How can a small helical protein cover a surface that mixes greasy side chains, exposed backbone and charges of both signs? That was the problem posed by this site on an N-acetyltransferase domain-containing protein from Pseudomonadota, and the candidate was a 65-residue, three-helix minibinder. Every structure and binding outcome here was computed, and none came from an assay.

Target sequence: MTTLQFDRDFCLETSRLRLRMLTQADYPAYAAIMQSSRAIPMGGPLTDREAWGMFCHCAGSWMLFGYGALMIVDKATGMDMGMVSINGGPLFTEPELGWFLFDGFEGHGYATEAAAALRDWALDVRGLPTLVSYFAPDNEKSLAVVRRLSAVEDKHAVAPDPVDLVYRYVR

Starting binder: MKTIEELFDDYVSAMEKFLNPEKTDMNNDEIGALIIETKTALMNAIWAAGPKAKHWQWLFSGLMR

Computed backbone of the complex, before any changes:
């Protein structure tokens, strides 16, 4: 079973957030981040072609894998604040939980709150057998988030970039 | 024989139909089949290239952090 239940209206909710499916209107904000220096830890900055292709891949992953990317939205204001995703594929070792916030939304626990909801859904509802995050050893912000999410460093796992740490989400 | 770049463009074109289904005569089953076909060709080419395709492997493994 690979793409049997595709729901364009799928969402998750937390106390403050709605995590909704991407639309094409979300692309300019995605591209602004992924084509900037902020994208360096995420494999960027991406070219125009790469940014569009990977945006499409993040959105379409729901059809392929039953998981993918969601927009982080403030329920109170309706503002788009960032993205949270599960990244995966047959060439890569394990599904990865990732996130970023748009400028101005950091420091309010939104990344942790969004990532916790998607982590819980991935493990408890989607039933993924494993879930990890990869990041460079000096990425202090990512380290703080994964610790709040109760992930455990796995020094034996192989990251796609061998210099990256692997943090494993356990249930 | 298509390059990895050309196979990537084919995959993206298929995904665009997923994002904009009103701009194609294809239904969801046809779009899904095209996505799977183009993804398979792309991933086979990336796999066959091995370490020479490290940039492509990186793109698909760590987009958000």
């Amino acid at each position: 079973m690979t793409t049997l239940q595709f729901d364009r209206d799928f969402c998750l909710e937390t106390s403050r957030l709605r995590l909704r499916m991407l639309t094409q209107a979300d692309y300019p904000a995605y591209a602004a981040i992924m084509q900037s220096s902020r994208a360096i830890p995420m494999g960027g900055p991406l070219t125009d072609r790469e940014a569009w292709g990977m945006f499409c891949h993040c959105a379409g992953s729901w059809m392929l894998f039953g998981y993918g990317a969601l927009m982080i939205v403030d329920k109170a204001t309706g503002m788009d604040m960032g993205m949270v995703s599960i990244n995966g594929g047959p060439l890569f070792t394990e599904p990865e939980l990732g996130w970023f916030l748009f400028d101005g939304f950091e420091g309010h626990g939104y990344a942790t709150e969004a990532a916790a909801a998607l982590r819980d859904w991935a493990l408890d509802v989607r039933g993924l057998p494993t879930l990890v995050s990869y990041f460079a050893p000096d990425n202090e912000k990512s380290l703080a988030v994964v610790r709040r999410l109760s992930a455990v460093e796995d020094k034996h796992a192989v990251a796609p970039d061998p210099v990256d740490l692997v943090y494993r989400y356990v249930r | 024989m298509k390059t990895i770049e050309e196979l990537f463009d084919d995959y993206v074109s298929a995904m665009e139909k997923f994002l904009n289904p009103e701009k194609t005569d294809m239904n969801n089953d046809e779009i899904g089949a095209l996505i799977i076909e183009t993804k398979t060709a792309l991933m086979n080419a990336i796999w066959a290239a091995g370490p020479k395709a490290k940039h492509w492997q990186w793109l698909f493994s760590g987009l958000m952090r």

Each step mutated the working design, meaning the best binder up to that point.

Step 1 was F60→W, and for this binder it was predicted to hinder binding. F60, on binder helix 3, had rested against target M54 and H57. The variant could not be placed reliably, so crowding by the larger indole was only a possible explanation.

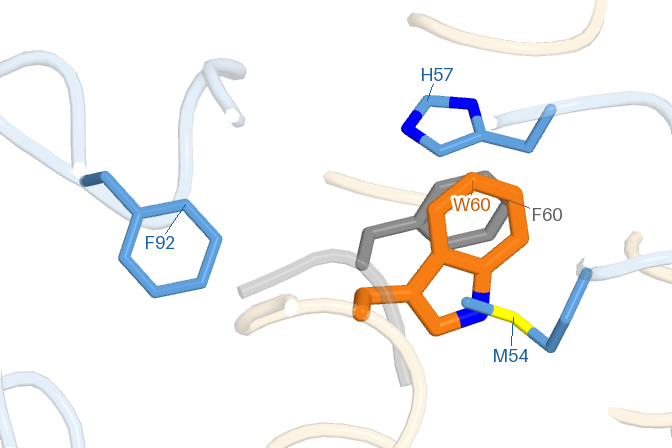
F60→W, with the old side chain in gray, the new one in orange and target M54, H57 and F92 in blue. Dashes in these pictures mark polar contacts in a single prediction; the text follows the consensus of the predictions, so the two can differ.

Once V12→K was introduced in step 2, the predicted interaction weakened sharply. V12, on binder helix 1, had sat over target G53, where the lack of a side chain lets helices approach closely. No trustworthy pose emerged, but a long, charged lysine plausibly fitted badly in so tight a space.

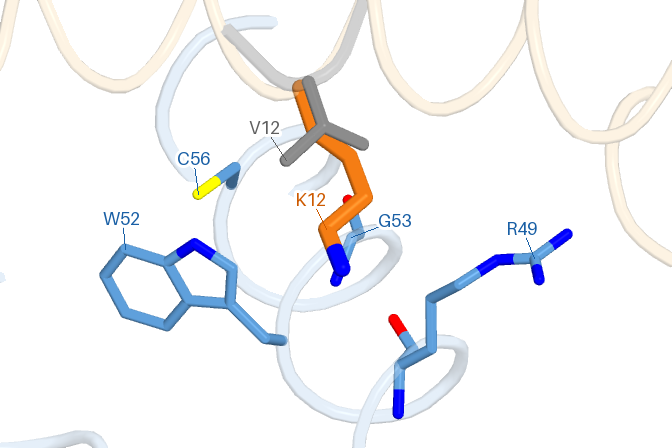
V12→K laid onto the earlier design's pose, with target R49, W52, G53 and C56.

Step 3's computed verdict, for F60→M: binding worsened. The model again gave no dependable pose. With both a larger ring and a flexible chain losing out, target M54 and H57 seemed to prefer the shape of phenylalanine.

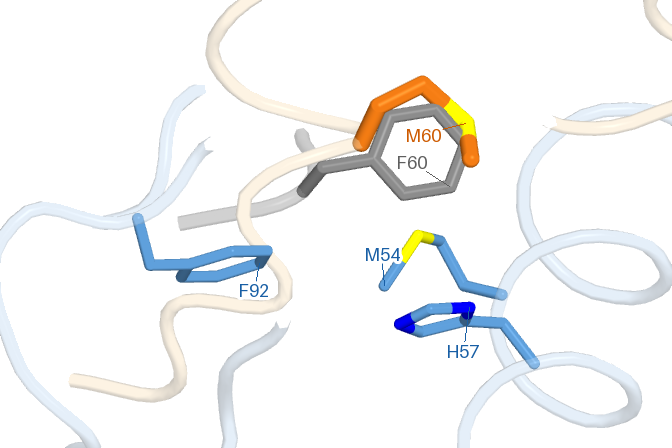
F60→M beside target M54, H57 and F92.

Step 4, Y11→R + N28→E + I46→R + L59→Y, was predicted to hinder binding severely. Binder Y11 had hydrogen-bonded to target H57, and binder L59 had covered target E50 and M54, while the other two positions made little or no contact. Disturbing the first pair was a reasonable suspicion, but the pose was uncertain and no single mutation could be blamed.

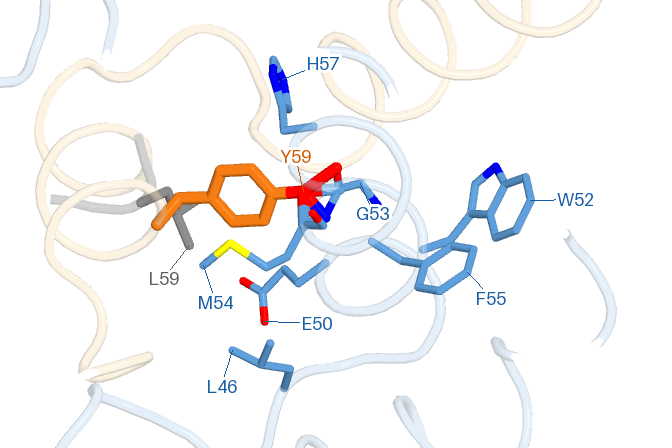
L59→Y among target L46, E50, M54 and H57.

With D9→W in step 5, the modelled interaction weakened. D9, on binder helix 1, had formed a salt bridge with target R49. The new arrangement was unresolved, but tryptophan could not have supplied that negative charge.

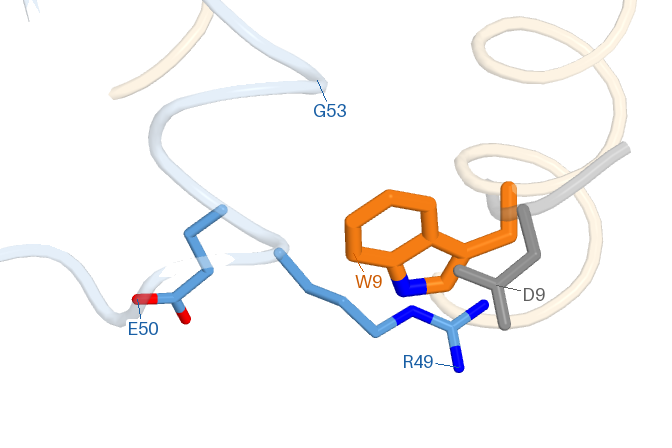
D9→W near target R49, E50 and G53.

The predicted verdict on step 6, R65→H, was steady binding. The binder's terminal arginine had made salt bridges to target E96 and D164. Histidine instead hydrogen-bonded to target E96 and the backbone of Y134, apparently a fair exchange. The working design kept arginine.

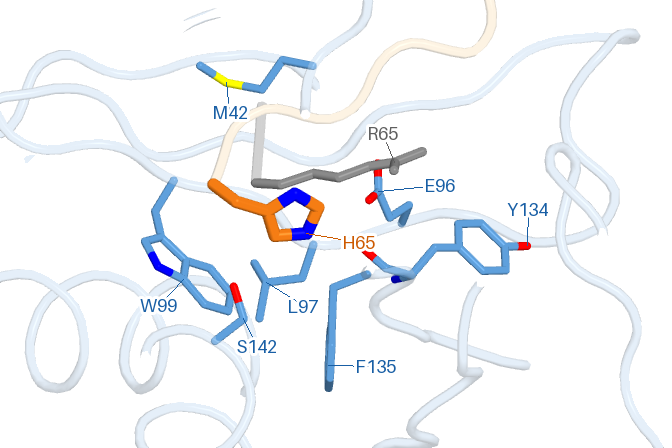
R65→H with target M42, E96, W99 and Y134.

In step 7, I31→R hindered predicted binding. I31, on binder helix 2, had only grazed target M63, and the variant had no reliable placement, so the contacts did not explain the loss.

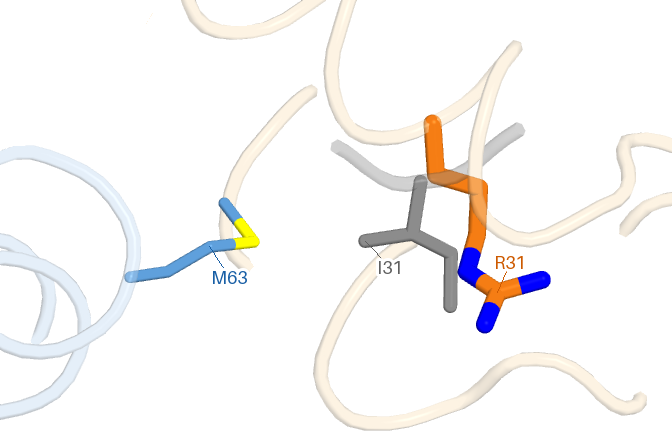
I31→R next to target M63.

Once M15→H + F18→Y + W47→M + S61→W went in at step 8, the computed interaction weakened greatly. Binder M15 and F18 had packed around target G60, binder W47 had met target L91, and binder S61 had been peripheral. Putting polar groups into the helix 1 contact may have been costly, though without a credible pose or separate tests that remained a guess.

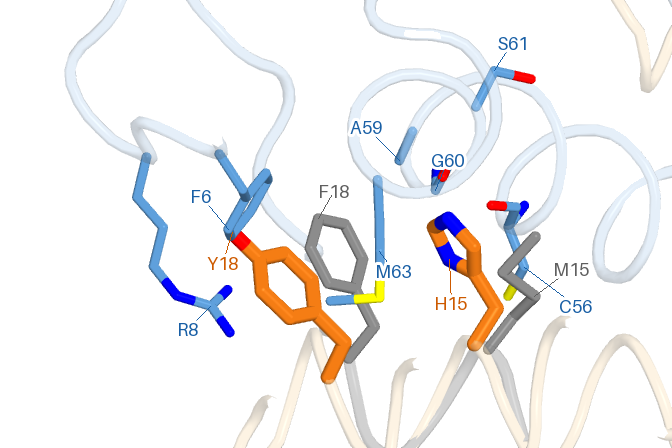
F18→Y and M15→H laid onto the earlier design's pose, with target F6, R8, C56, G60 and M63.

Step 9's verdict, for K39→F: predicted binding improved greatly. On binder helix 2, lysine had packed against target L64 alone, whereas phenylalanine also reached H57, F65 and P90. This largely nonpolar patch probably suited a ring better than a charge that prefers water. Elsewhere, binder M43 gained contact with target P90, and binder F8 lost target M54. The variant became the working design.

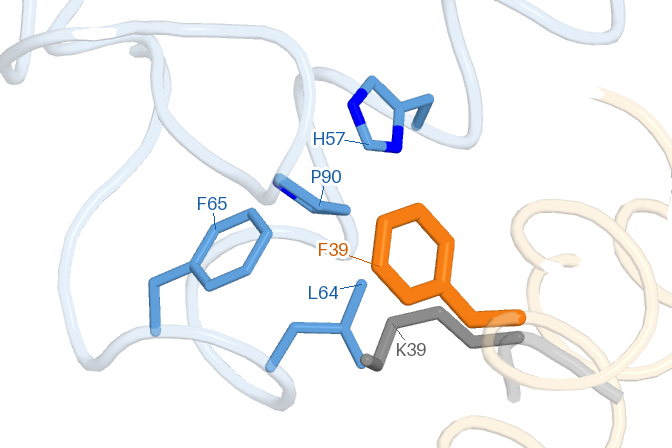
K39→F with target H57, L64, F65 and P90.

For this binder, M15→L in step 10 was predicted to help binding. Methionine on helix 1 had touched target C56, G60 and L64, while leucine lay against C56 and H57. The contacts showed no obvious gain, although leucine may have given up less flexibility on binding. The mutation was carried forward.

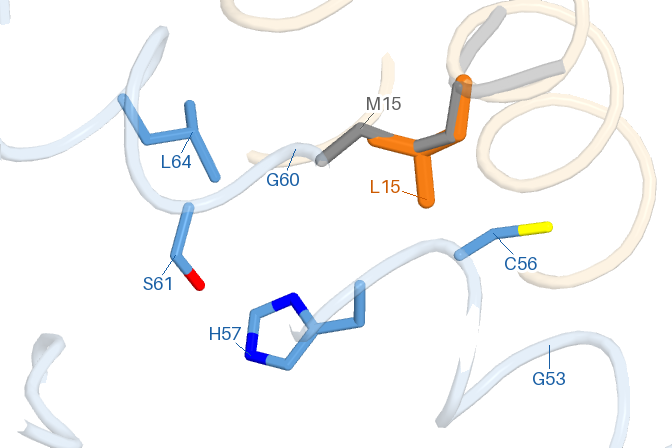
M15→L facing target C56, H57, G60 and L64.

After G32→R in step 11, the modelled interaction persisted essentially unaltered. Glycine on binder helix 2 had scarcely reached the target, while arginine leaned on target M63 and hydrogen-bonded to its backbone. The cost of immobilizing a long side chain may have cancelled the benefit, and the mutation was set aside.

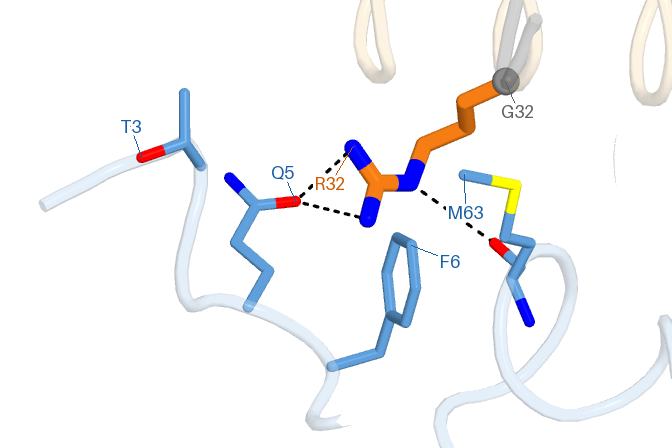
G32→R near target T3, Q5, F6 and M63.

Computed verdict on step 12, L59→E: binding worsened. Leucine on binder helix 3 had covered target M54. Glutamate instead lay against target L46 and E50, bringing two negative charges together. Repulsion and lost hydrophobic packing were the likely causes, and leucine stayed.

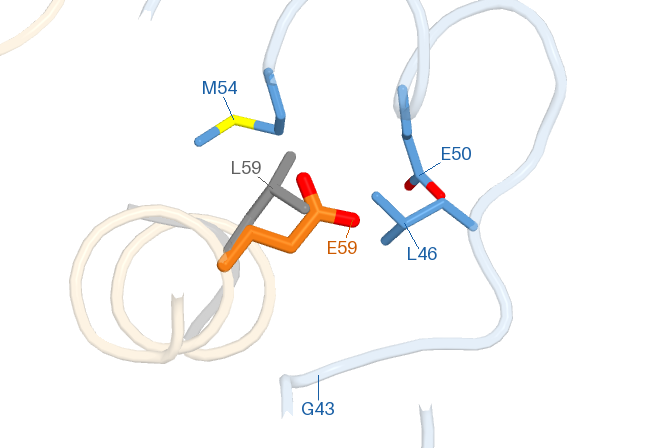
L59→E with target G43, L46, E50 and M54.

Step 13, N28→E, was predicted to be binding-neutral. On binder helix 2, a hydrogen bond to target R8 became a salt bridge. Such swaps often yield little because water competes for the charges. The working design was unchanged.

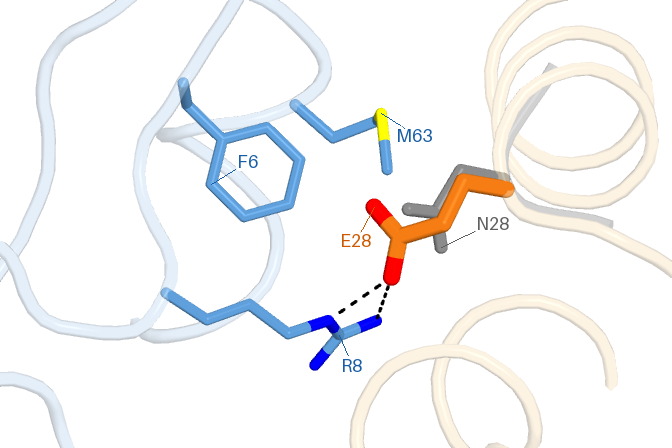
N28→E beside target F6, R8 and M63.

Once step 14 introduced D9→S + Y11→L + M43→R + R65→F, the predicted interaction weakened markedly. Binder S9 offered target R49 a hydrogen bond in place of a salt bridge, and binder L11 lost tyrosine's hold on target H57 and L64. Binder R43 kept target P90 but lost L91, while position 65 made only glancing contact before and after. The helix 1 losses looked important but were not isolated, and the set was dropped.

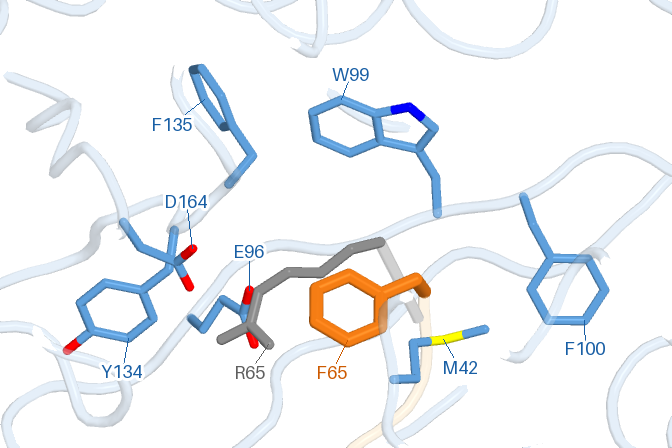
R65→F among target M42, E96, W99, F100 and D164.

The verdict on step 15, N28→E + G32→R + W58→K + M64→F, was improved binding in the prediction. Binder E28 and R32 repeated their earlier contacts. On helix 3, K58 kept tryptophan's contact with target G43, adding a salt bridge to D161 and a hydrogen bond to the P41 backbone. In the binder's tail, F64 lay on the target's strands at M83, S85, G98 and F100, as methionine had, and also reached C58, A69 and W99.

Because the first two mutations had been neutral alone, the gain plausibly involved binder K58, F64 or both, though a joint effect could not be excluded. All four entered the working design.

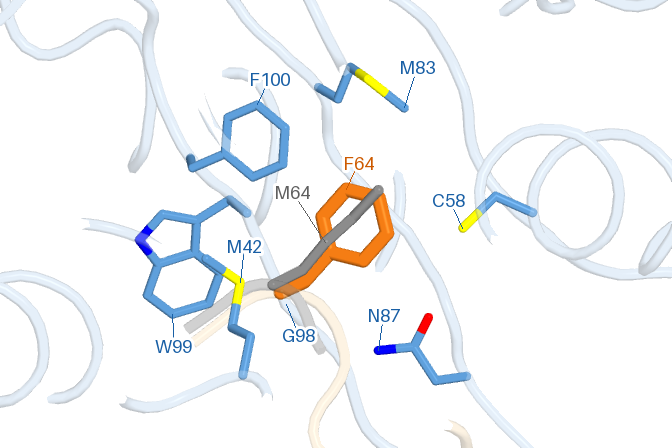
M64→F with target C58, M83, G98, W99 and F100.

Step 16, E5→D + E28→D + W47→I + Q57→L, was computed to be binding-neutral. The shorter acids at binder positions 5 and 28 kept their salt bridges to target R49 and R8, respectively. Binder I47 and L57 both settled against target L91, but binder L63 lost a backbone hydrogen bond to target N87. None of the four was kept.

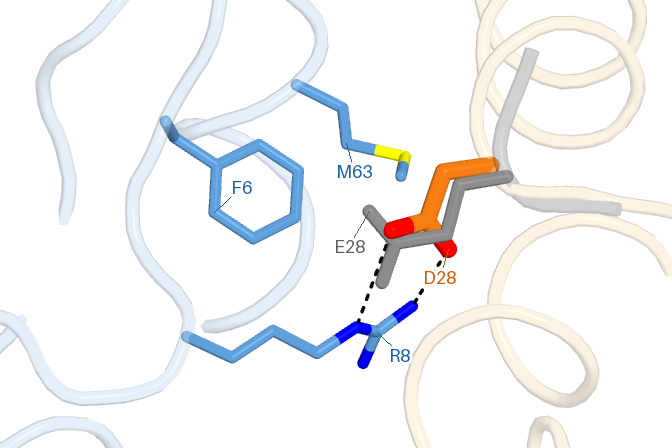
E28→D near target F6, R8 and M63.

With V12→T in step 17, the predicted interaction stayed much the same. Threonine, branched like valine and similar in size, still sat on target G53. This suggested that lysine's trouble had been length or charge, since mild polarity was tolerated. Valine remained.

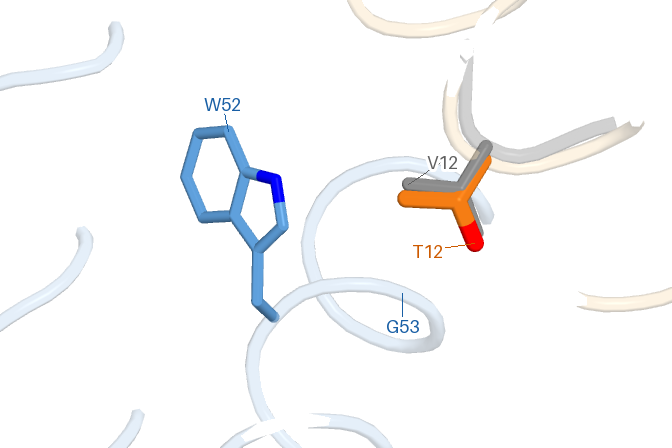
V12→T against target W52 and G53.

Step 18's modelled verdict, for F18→Y: binding held steady. Tyrosine kept the backbone hydrogen bond to target R8 and the packing on R8, G60 and M63, but lost F6 and A59. Binder E28 also lost its salt bridge. The result hinted that this mutation alone had not caused the drop in step 8, although the background differed. It was not adopted.

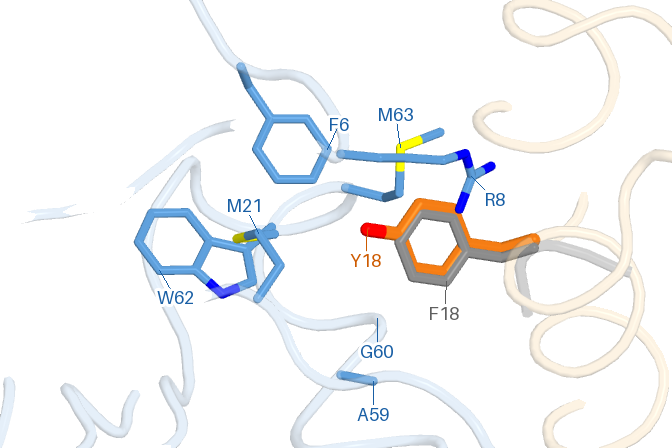
F18→Y among target F6, R8, A59, G60 and M63.

The best design overall was the one from step 15, carrying M15→L + N28→E + G32→R + K39→F + W58→K + M64→F. It was predicted to bind far better than the start, with a confidently modelled interface.

Final binder: MKTIEELFDDYVSALEKFLNPEKTDMNEDEIRALIIETFTALMNAIWAAGPKAKHWQKLFSGLFR

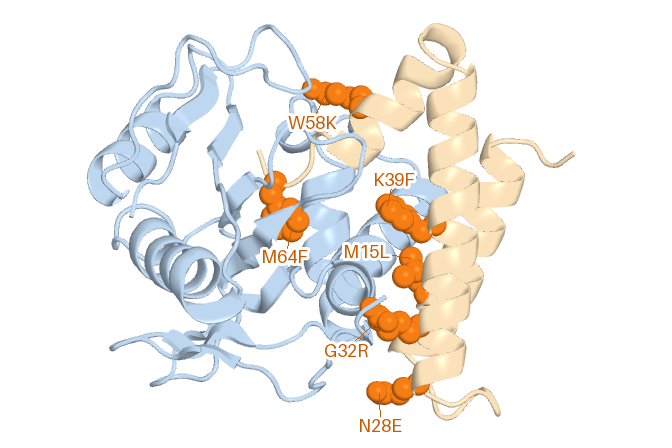
The whole final complex, with the target in pale blue, the binder in pale orange and side chains that differ from the start as orange spheres.

Taken together, the predictions favored close hydrophobic coverage of the target helix running from R49 to F65. On the binder, that meant phenylalanine at 39, the clearest single gain, along with leucine at 15 and 59, phenylalanine at 60, an aromatic ring at 18 and a small branched residue at 12. Around that core, they favored an acid at binder position 9 facing target R49 and, less certainly, binder Y11 bonded to target H57. Binder F64 on the target's strands and binder K58 beside target D161 were supported only as part of a group.

Extra polar contacts at binder positions 28 and 32 made little predicted difference alone. The changes the predictions argued against were a long, charged side chain over target G53, an acid at binder 59 next to target E50, arginine at binder 31, and trading binder F60 for tryptophan or methionine.